The target is outer membrane protein assembly factor BamC from Kangiella koreensis.

Target sequence: CSWFSAKDGTEDIDDRYMKSQQDLELQVPPNVKQIEVQDRYRVPEGVIITNRNAKGKALSLDPPQLLLVGGDGVREDSEQSHPTVWVRHQDTPFMNYVSRFMMQKNIPVISSTEKQISSDWISDEDEDIFSQYIGSYNLDGQRHKVTLEIIGQNANEVAVQARNTQSQRLVDDKWVTMNTSKTVASQFLNAFLGFYDTERTKEARERILEEGTINVSLGTNSQGQIALIAERDLIAIWEHLPSVLEDLNLSVSDRDQSAGIYYFNVKEPETGFWAWLWGNDETNAKVDMEPGDYQIHLAATTYGVSMTFKDEEGNLLDSNLVTKIYPEFAASFKSRGK

Starting nanobody, numbered sequentially along the chain: QVQLVESGGGLVQAGGSLRLSCAASGFTFSSYVMSWFRRAPGKEREFVAAISWSGRTTFYTDSVKGRFTISRDHAKNTVSLQMNSLRPEDTAVYYCAADSTGYYFDYPSRYDYWGQGTRVTVSA

The predicted pose of the binder on its target:
Amino acid sequence: CSWFSAKDGTEDIDDRYMKSQQDLELQVPPNVKQIEVQDRYRVPEGVIITNRNAKGKALSLDPPQLLLVGGDGVREDSEQSHPTVWVRHQDTPFMNYVSRFMMQKNIPVISSTEKQISSDWISDEDEDIFSQYIGSYNLDGQRHKVTLEIIGQNANEVAVQARNTQSQRLVDDKWVTMNTSKTVASQFLNAFLGFYDTERTKEARERILEEGTINVSLGTNSQGQIALIAERDLIAIWEHLPSVLEDLNLSVSDRDQSAGIYYFNVKEPETGFWAWLWGNDETNAKVDMEPGDYQIHLAATTYGVSMTFKDEEGNLLDSNLVTKIYPEFAASFKSRGK
Amino acid sequence: QVQLVESGGGLVQAGGSLRLSCAASGFTFSSYVMSWFRRAPGKEREFVAAISWSGRTTFYTDSVKGRFTISRDHAKNTVSLQMNSLRPEDTAVYYCAADSTGYYFDYPSRYDYWGQGTRVTVSA
Repeated sequence: CSWFSAKDGTEDIDDRYMKSQQDLELQVPPNVKQIEVQDRYRVPEGVIITNRNAKGKALSLDPPQLLLVGGDGVREDSEQSHPTVWVRHQDTPFMNYVSRFMMQKNIPVISSTEKQISSDWISDEDEDIFSQYIGSYNLDGQRHKVTLEIIGQNANEVAVQARNTQSQRLVDDKWVTMNTSKTVASQFLNAFLGFYDTERTKEARERILEEGTINVSLGTNSQGQIALIAERDLIAIWEHLPSVLEDLNLSVSDRDQSAGIYYFNVKEPETGFWAWLWGNDETNAKVDMEPGDYQIHLAATTYGVSMTFKDEEGNLLDSNLVTKIYPEFAASFKSRGK
Repeated sequence: QVQLVESGGGLVQAGGSLRLSCAASGFTFSSYVMSWFRRAPGKEREFVAAISWSGRTTFYTDSVKGRFTISRDHAKNTVSLQMNSLRPEDTAVYYCAADSTGYYFDYPSRYDYWGQGTRVTVSA
């Protein structure tokens, strides 16, 4: 009964993440991987004001080098015939970021697959958002089609390549074909990388602020079994769980990270007046569980992480017991921060 | 006050076509990303299609690419879903949805407003 009063509607967790993300842009980002900007790299956001040459006819005729963010998350692949970078990648499908970029920047799309998104014509009439990333080039009277494609992937990185597939120039009110450009492709790739970095920074900031508060609710796992639902990613819950167990005077006896399982022990209580007097009862388990060995099975869910409690033999604990221990676990998680 | 009202659902034979329409009121239609979702019997809602506020950018779930076309009409404040080459697995309740940001257009939990749904049944 008490956990129903806690407003633990698990189906609303994604809405809370959205609102938290929007509210947190003013926080200092303690673990943000900064774009390792060398002096020769362009920061994709706000680069439109570097146009000291843009108004004159003295613009460079050489294509600018691909100005990519260096450092831990991004590296250029100079062996490719088109602008290509390797980007450190999370578990979220990488093409979701490309799709969000296209949608948010209102870039017209003519095709989309799991590995590739191709634009329709992008012109100088689109300068309200997109054209600010096309540096020293004059785009008046030009339009281009570009493609972003995943051309390679390993466990921790994705290679994304940009191609300028078609280009035209306006001559006497008619569009005439012109040569495609690695420079246009590079600037489009930089625009995407700037968007990607911004999204990753928001996600990292949100994760850090959530580490100051981890909300846990009572709910069900993907198999419909009673579980605690934490509003954080699996790695964060895995890292915090030993401290939560220690807070509750429970001992971690083993763990299996590949299976997502923690094993813990509940000690025999020390009771009576003398245990109270000498403070020994303060080391007793802070949850109402029978002494013995138990398991916590972690699994990622749409809304966070489910924590399913099982006995030593792997049998599910009954819902009354899980409901009884939930408040202490939730309180310990809420106090966690790093 | 905000309303999204779907229409155009019904019973159709496999291989047939239907056009769904969603009439929007109570908000600035031209400022919203519009989407269609569907829920088949016994399943969760799934993304079908989305269209940007200007109509220039569209996305479709893989199972409907090439068969369904999303469009919007700012003069009428409507979003439409033209469904061609219908299959029995397209049977579902179809929902119109609106979101002011569009950041996660394929996640149903990210939408501000929802219609009540219109039923589409595709018989073999």

All structures and binding outcomes here are computed predictions, with no experiments behind them.

## Variant 1: R110Y

Is it true that R110Y, in CDR3, binds more poorly than the starting nanobody?

Result: Yes, weaker binding is predicted. Binder Arg110 has no steady target contact, yet with tyrosine there the nanobody cannot be placed reliably. The contacts do not explain why.

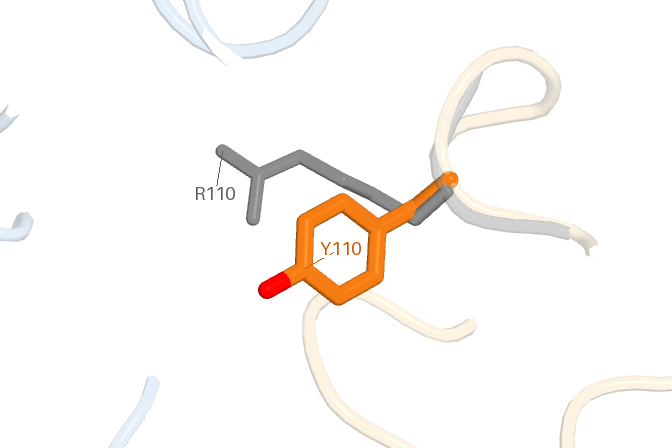
R110Y overlaid on the new pose, old side chain gray and new orange; target residues, blue elsewhere, are too distant to appear. Only one of the repeated predictions is pictured each time, with dashes for its possible hydrogen bonds; the description keeps to bonds found in a majority of the models.

## Variant 2: Y107D+R110Y

Is Y107D+R110Y, in CDR3, deleterious to binding?

Result: No, it is predicted to be neutral. Binder position 107 gives up light contact with target Asn96 and Arg100, while binder Tyr110 grazes target Glu206. Y107D apparently offsets the cost of R110Y, but the starting design remains the running best.

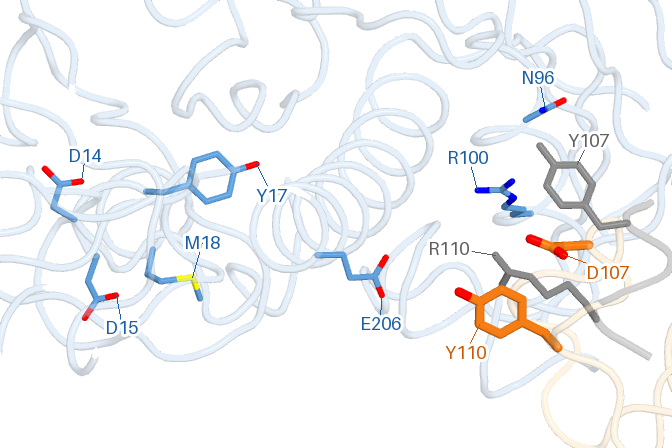
Y107D+R110Y with target residues including Asn96, Arg100 and Glu206.

## Variant 3: S35A+T101Y

Is S35A+T101Y, spanning CDR1 and CDR3, worth making?

Result: Probably not; binding is predicted to fall. Neither original residue touches the target steadily, and the variant finds no dependable pose, leaving the loss unexplained.

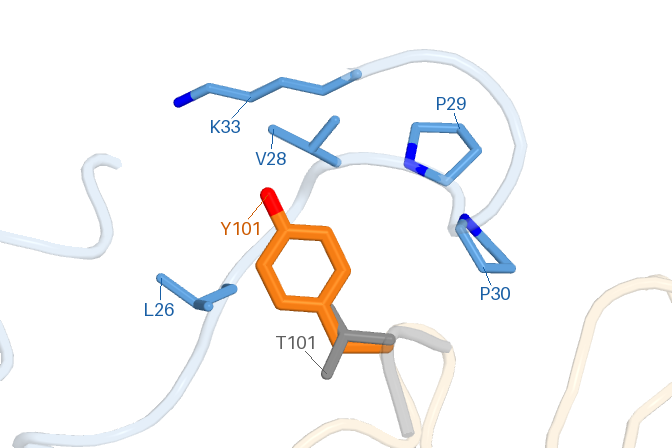
T101Y overlaid on the new pose, near target Leu26, Val28, Pro29, Pro30 and Lys33.

## Variant 4: S35A+D106L

With S35A+D106L, should we expect the binder to improve?

Result: Yes, improvement is expected. In CDR3, Asp106 has no steady partner, whereas the nonpolar leucine rests against target Asn96. The pose shifts, adding hydrogen bonds from the backbone of binder Thr101 and Gly102 to target Gln104, and from binder Tyr107 to Asn96. Binder Ala35 makes no lasting contact, though it may contribute indirectly. Both substitutions carry forward.

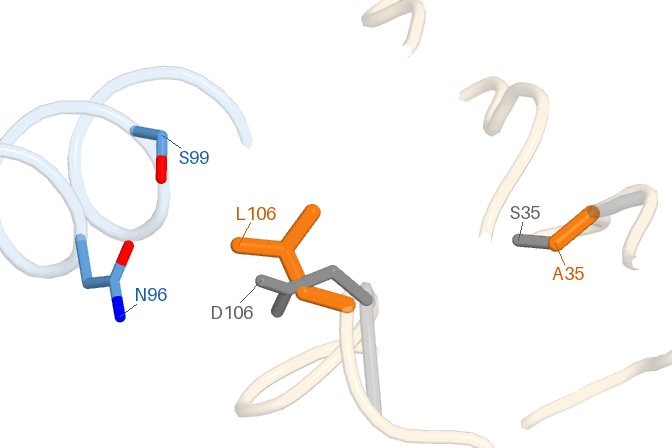
S35A+D106L overlaid on the new pose, with target Asn96 and Ser99.

## Variant 5: S54V+R56I+T58D

What is the effect of S54V+R56I+T58D in CDR2?

Result: Negative, by prediction. Binder Ser54 hydrogen bonds to target Asn106, and binder Arg56 forms a salt bridge with target Asp126. Valine and isoleucine can do neither, which may be why no convincing pose emerges.

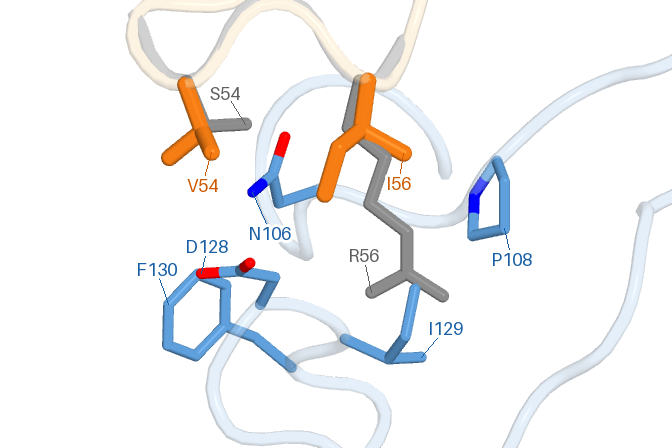
S54V+R56I overlaid on the new pose, with target residues including Asn106, Pro108 and Ile129.

## Variant 6: W53I+S54H+T58S

Does the CDR2 variant W53I+S54H+T58S bind more poorly than the running best?

Result: Yes, predicted binding falls, and the pose becomes uncertain. Binder Trp53 and Thr58 only brush the target, so disturbing the bond from Ser54 to target Asn106 is a plausible cause, though not an isolated one.

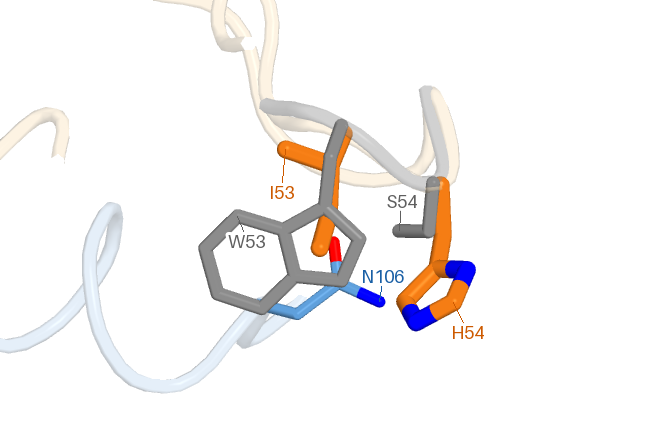
W53I+S54H overlaid on the new pose, beside target Asn106.

## Variant 7: L106E

Is L106E, in CDR3, harmful to binding?

Result: Yes, it is predicted to be harmful. The charged glutamate only skims target Asn96, where leucine sits snugly. The pose moves and the CDR3 backbone bonds to target Gln104 disappear, suggesting that leucine helps position this version of the loop.

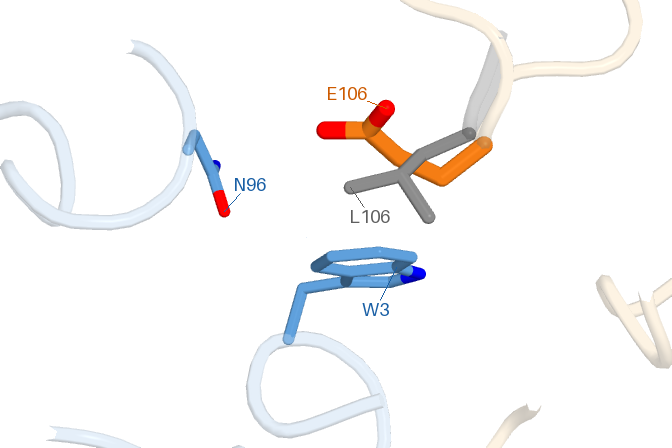
L106E overlaid on the new pose, with target Trp3 and Asn96.

## Variant 8: V33I+Y103W+L106D+Y107T

Is V33I+Y103W+L106D+Y107T, across CDR1 and CDR3, worth a try?

Result: Probably, yes; a gain is predicted. In a shifted pose, the restored binder Asp106 forms a salt bridge with target Arg100, binder Arg110 forms another with Glu206, and binder Tyr104 hydrogen bonds to Glu199. These pairings may outweigh the lost hydrogen bonds to target Gln104 and Asn96. Binder Trp103 lies against Gln104 just as tyrosine does, while Ile33 and Thr107 make only glancing contact. This becomes the running best.

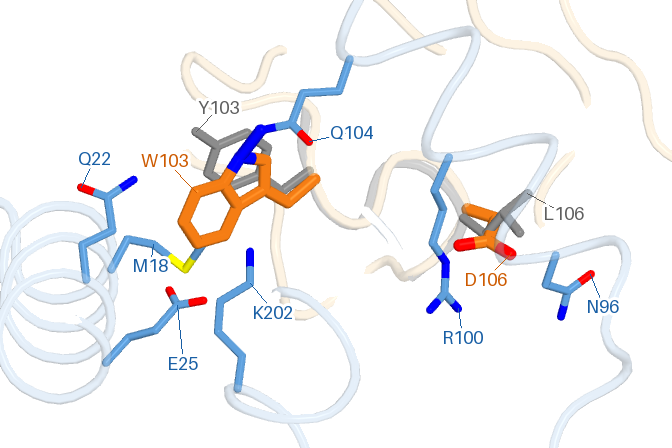
Y103W+L106D overlaid on the new pose, with target residues including Asn96, Arg100 and Gln104.

## Variant 9: S54T+R56L+F59H+F105E+R110Y

Should S54T+R56L+F59H+F105E+R110Y, in CDR2 and CDR3, improve the binder?

Result: No, expect a large decline, with no reliable pose. Binder Phe59 and Phe105 cover the target helix around Ser99 and Met103, a surface that probably suits polar replacements poorly. The arginines that pair with target Asp126 and Glu206 go too, so no single substitution can be blamed.

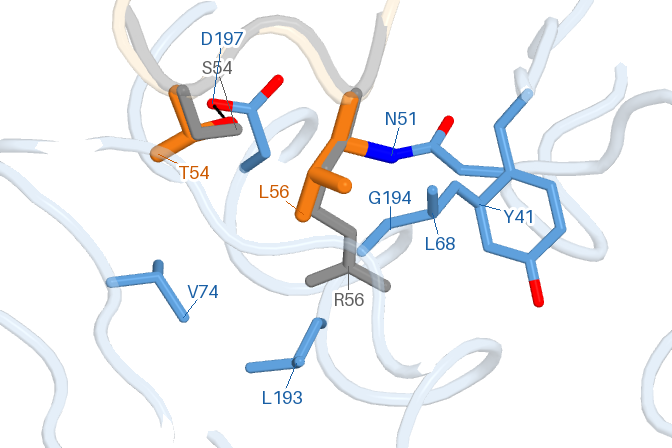
S54T+R56L overlaid on the new pose, with target residues including Tyr41, Leu193 and Asp197.

## Variant 10: S31D+W103Y

What is the effect of S31D+W103Y?

Result: Negative, as modelled. In CDR1, the previously idle position 31 gains a salt bridge to target Lys7, and in CDR3, Tyr103 adds contacts with target Phe195, Glu199 and Lys202. Binder Thr57 loses its packing against target Ile107, but the contacts do not clearly account for the decline.

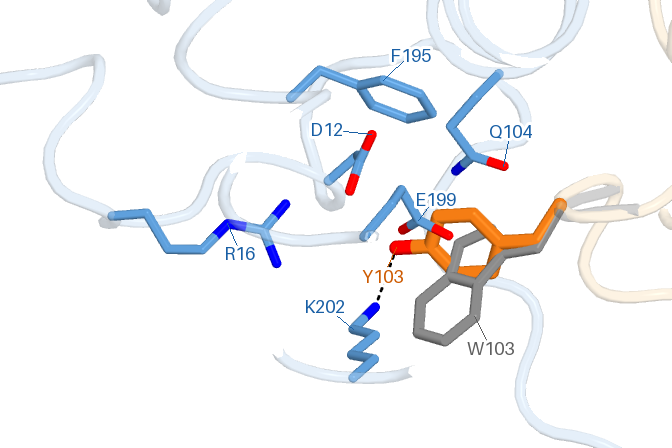
W103Y overlaid on the new pose, with target residues including Gln104, Phe195, Glu199 and Lys202.

## Variant 11: T101I+W103Y

Is it true that T101I+W103Y, in CDR3, binds more poorly than the running best?

Result: Probably, though the prediction is uncertain. Binder Ile101, like threonine, only grazes target Gln104. The pose shifts and binder Tyr103 again hydrogen bonds to target Lys202, so the contacts offer no obvious reason for a loss.

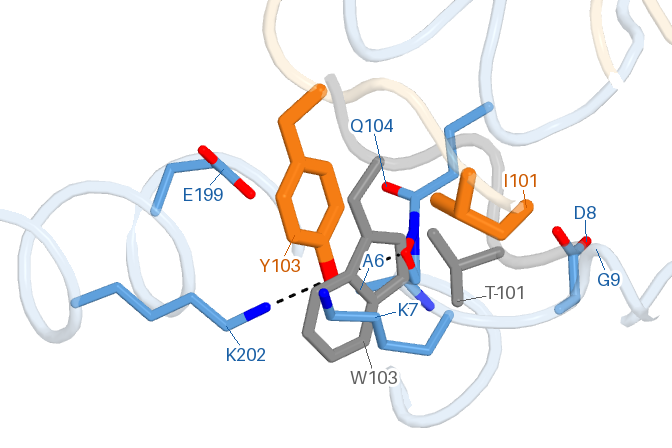
T101I+W103Y with target residues including Gln104, Glu199 and Lys202.

## Variant 12: S30R+S31D+T101Y+W103Y+T107H

Is S30R+S31D+T101Y+W103Y+T107H, across CDR1 and CDR3, deleterious?

Result: No, it is predicted to be advantageous. The pose shifts, letting the backbone of binder Tyr101 and Gly102 bond to target Gln104. Binder Tyr103 nestles among target Arg100, Gln104, Phe195 and Glu199, and both it and neighboring Tyr104 hydrogen bond to target Glu203. The bond to Glu199 and the salt bridge to Arg100 are lost.

Binder Arg30 and Asp31 have no steady partners, and His107 only brushes target Arg100. S31D, T101Y and W103Y all appear in losing variants too, so the benefit seems to depend on the combination. The whole set carries forward.

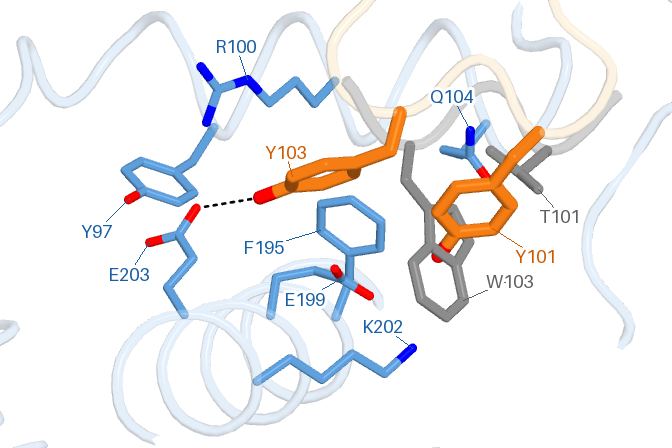
T101Y+W103Y with target residues including Arg100, Gln104, Phe195, Glu199 and Glu203.

## Variant 13: S52R+R56Y+F59L

Is S52R+R56Y+F59L, in CDR2, worth it?

Result: No; binding is predicted to fall sharply, and no trustworthy pose remains. Bulky arginine replaces a serine bonded to target Asn106, tyrosine cannot keep the salt bridge to target Asp126, and leucine offers less surface to target Met102, Met103 and Ile117. Any of these could contribute.

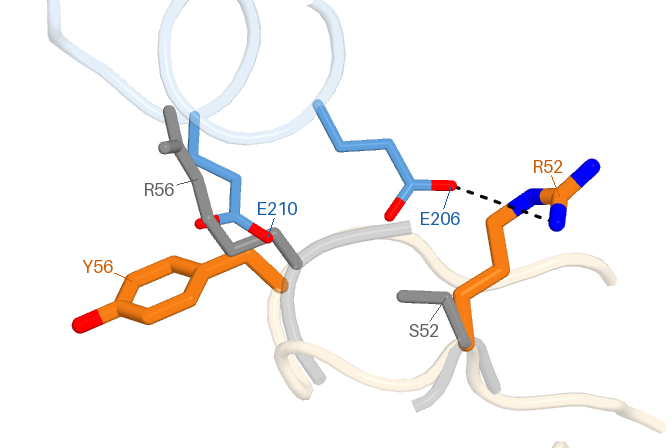
S52R+R56Y overlaid on the new pose, with target Glu206 and Glu210.

## Variant 14: D106E+H107T

If we introduce D106E+H107T in CDR3, should the binder improve?

Result: No, expect no meaningful change. The longer binder Glu106 makes a salt bridge to target Arg100, which Asp106 and His107 only skim, while Thr107 has no steady contact. Lost hydrogen bonds from binder Gly102 and Tyr103 may cancel that gain. The running best stays.

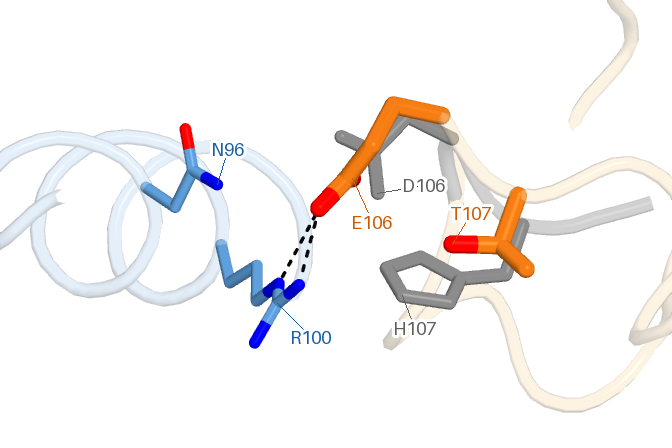
D106E+H107T with target Asn96 and Arg100.

## What BamC wants from a binder

The overall best is variant 12, predicted to bind far better than the start, with a moderately confident interface. Its net change is S30R+S31D+V33I+S35A+T101Y+Y107H.

Final sequence: QVQLVESGGGLVQAGGSLRLSCAASGFTFRDYIMAWFRRAPGKEREFVAAISWSGRTTFYTDSVKGRFTISRDHAKNTVSLQMNSLRPEDTAVYYCAADSYGYYFDHPSRYDYWGQGTRVTVSA

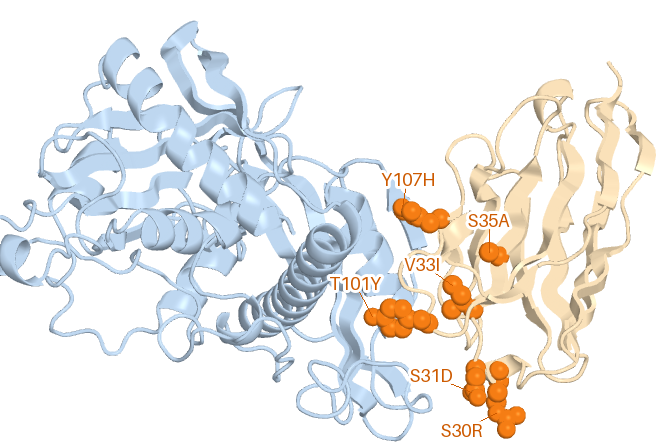
The final complex, target pale blue and binder pale orange, with side chains that differ from the start as orange spheres.

The predictions favor keeping CDR2 intact: small polar Ser52 and Ser54 for target Asn106, positive Arg56 for target Asp126, Thr57 for the backbone of target Ile107, and aromatic Phe59 for target Met102, Met103 and Ile117. Framework Lys65 adds a bond to the backbone of target Ser112.

In CDR3, they favor a backbone at 101 and 102 that reaches target Gln104, tyrosines at 103 and 104 that bond to target Glu203, Phe105 against the target helix around Met103, and positive Arg110 opposite target Glu206. Binder positions 106 and 107 accept several side chains, depending on their neighbors.

The predictions argue against replacing the binder's interface phenylalanines, arginines and CDR2 serines, although most were changed only in groups. They also warn against chasing extra contacts: every predicted gain comes from combined CDR1 and CDR3 substitutions that shift the pose while leaving the CDR2 sequence alone.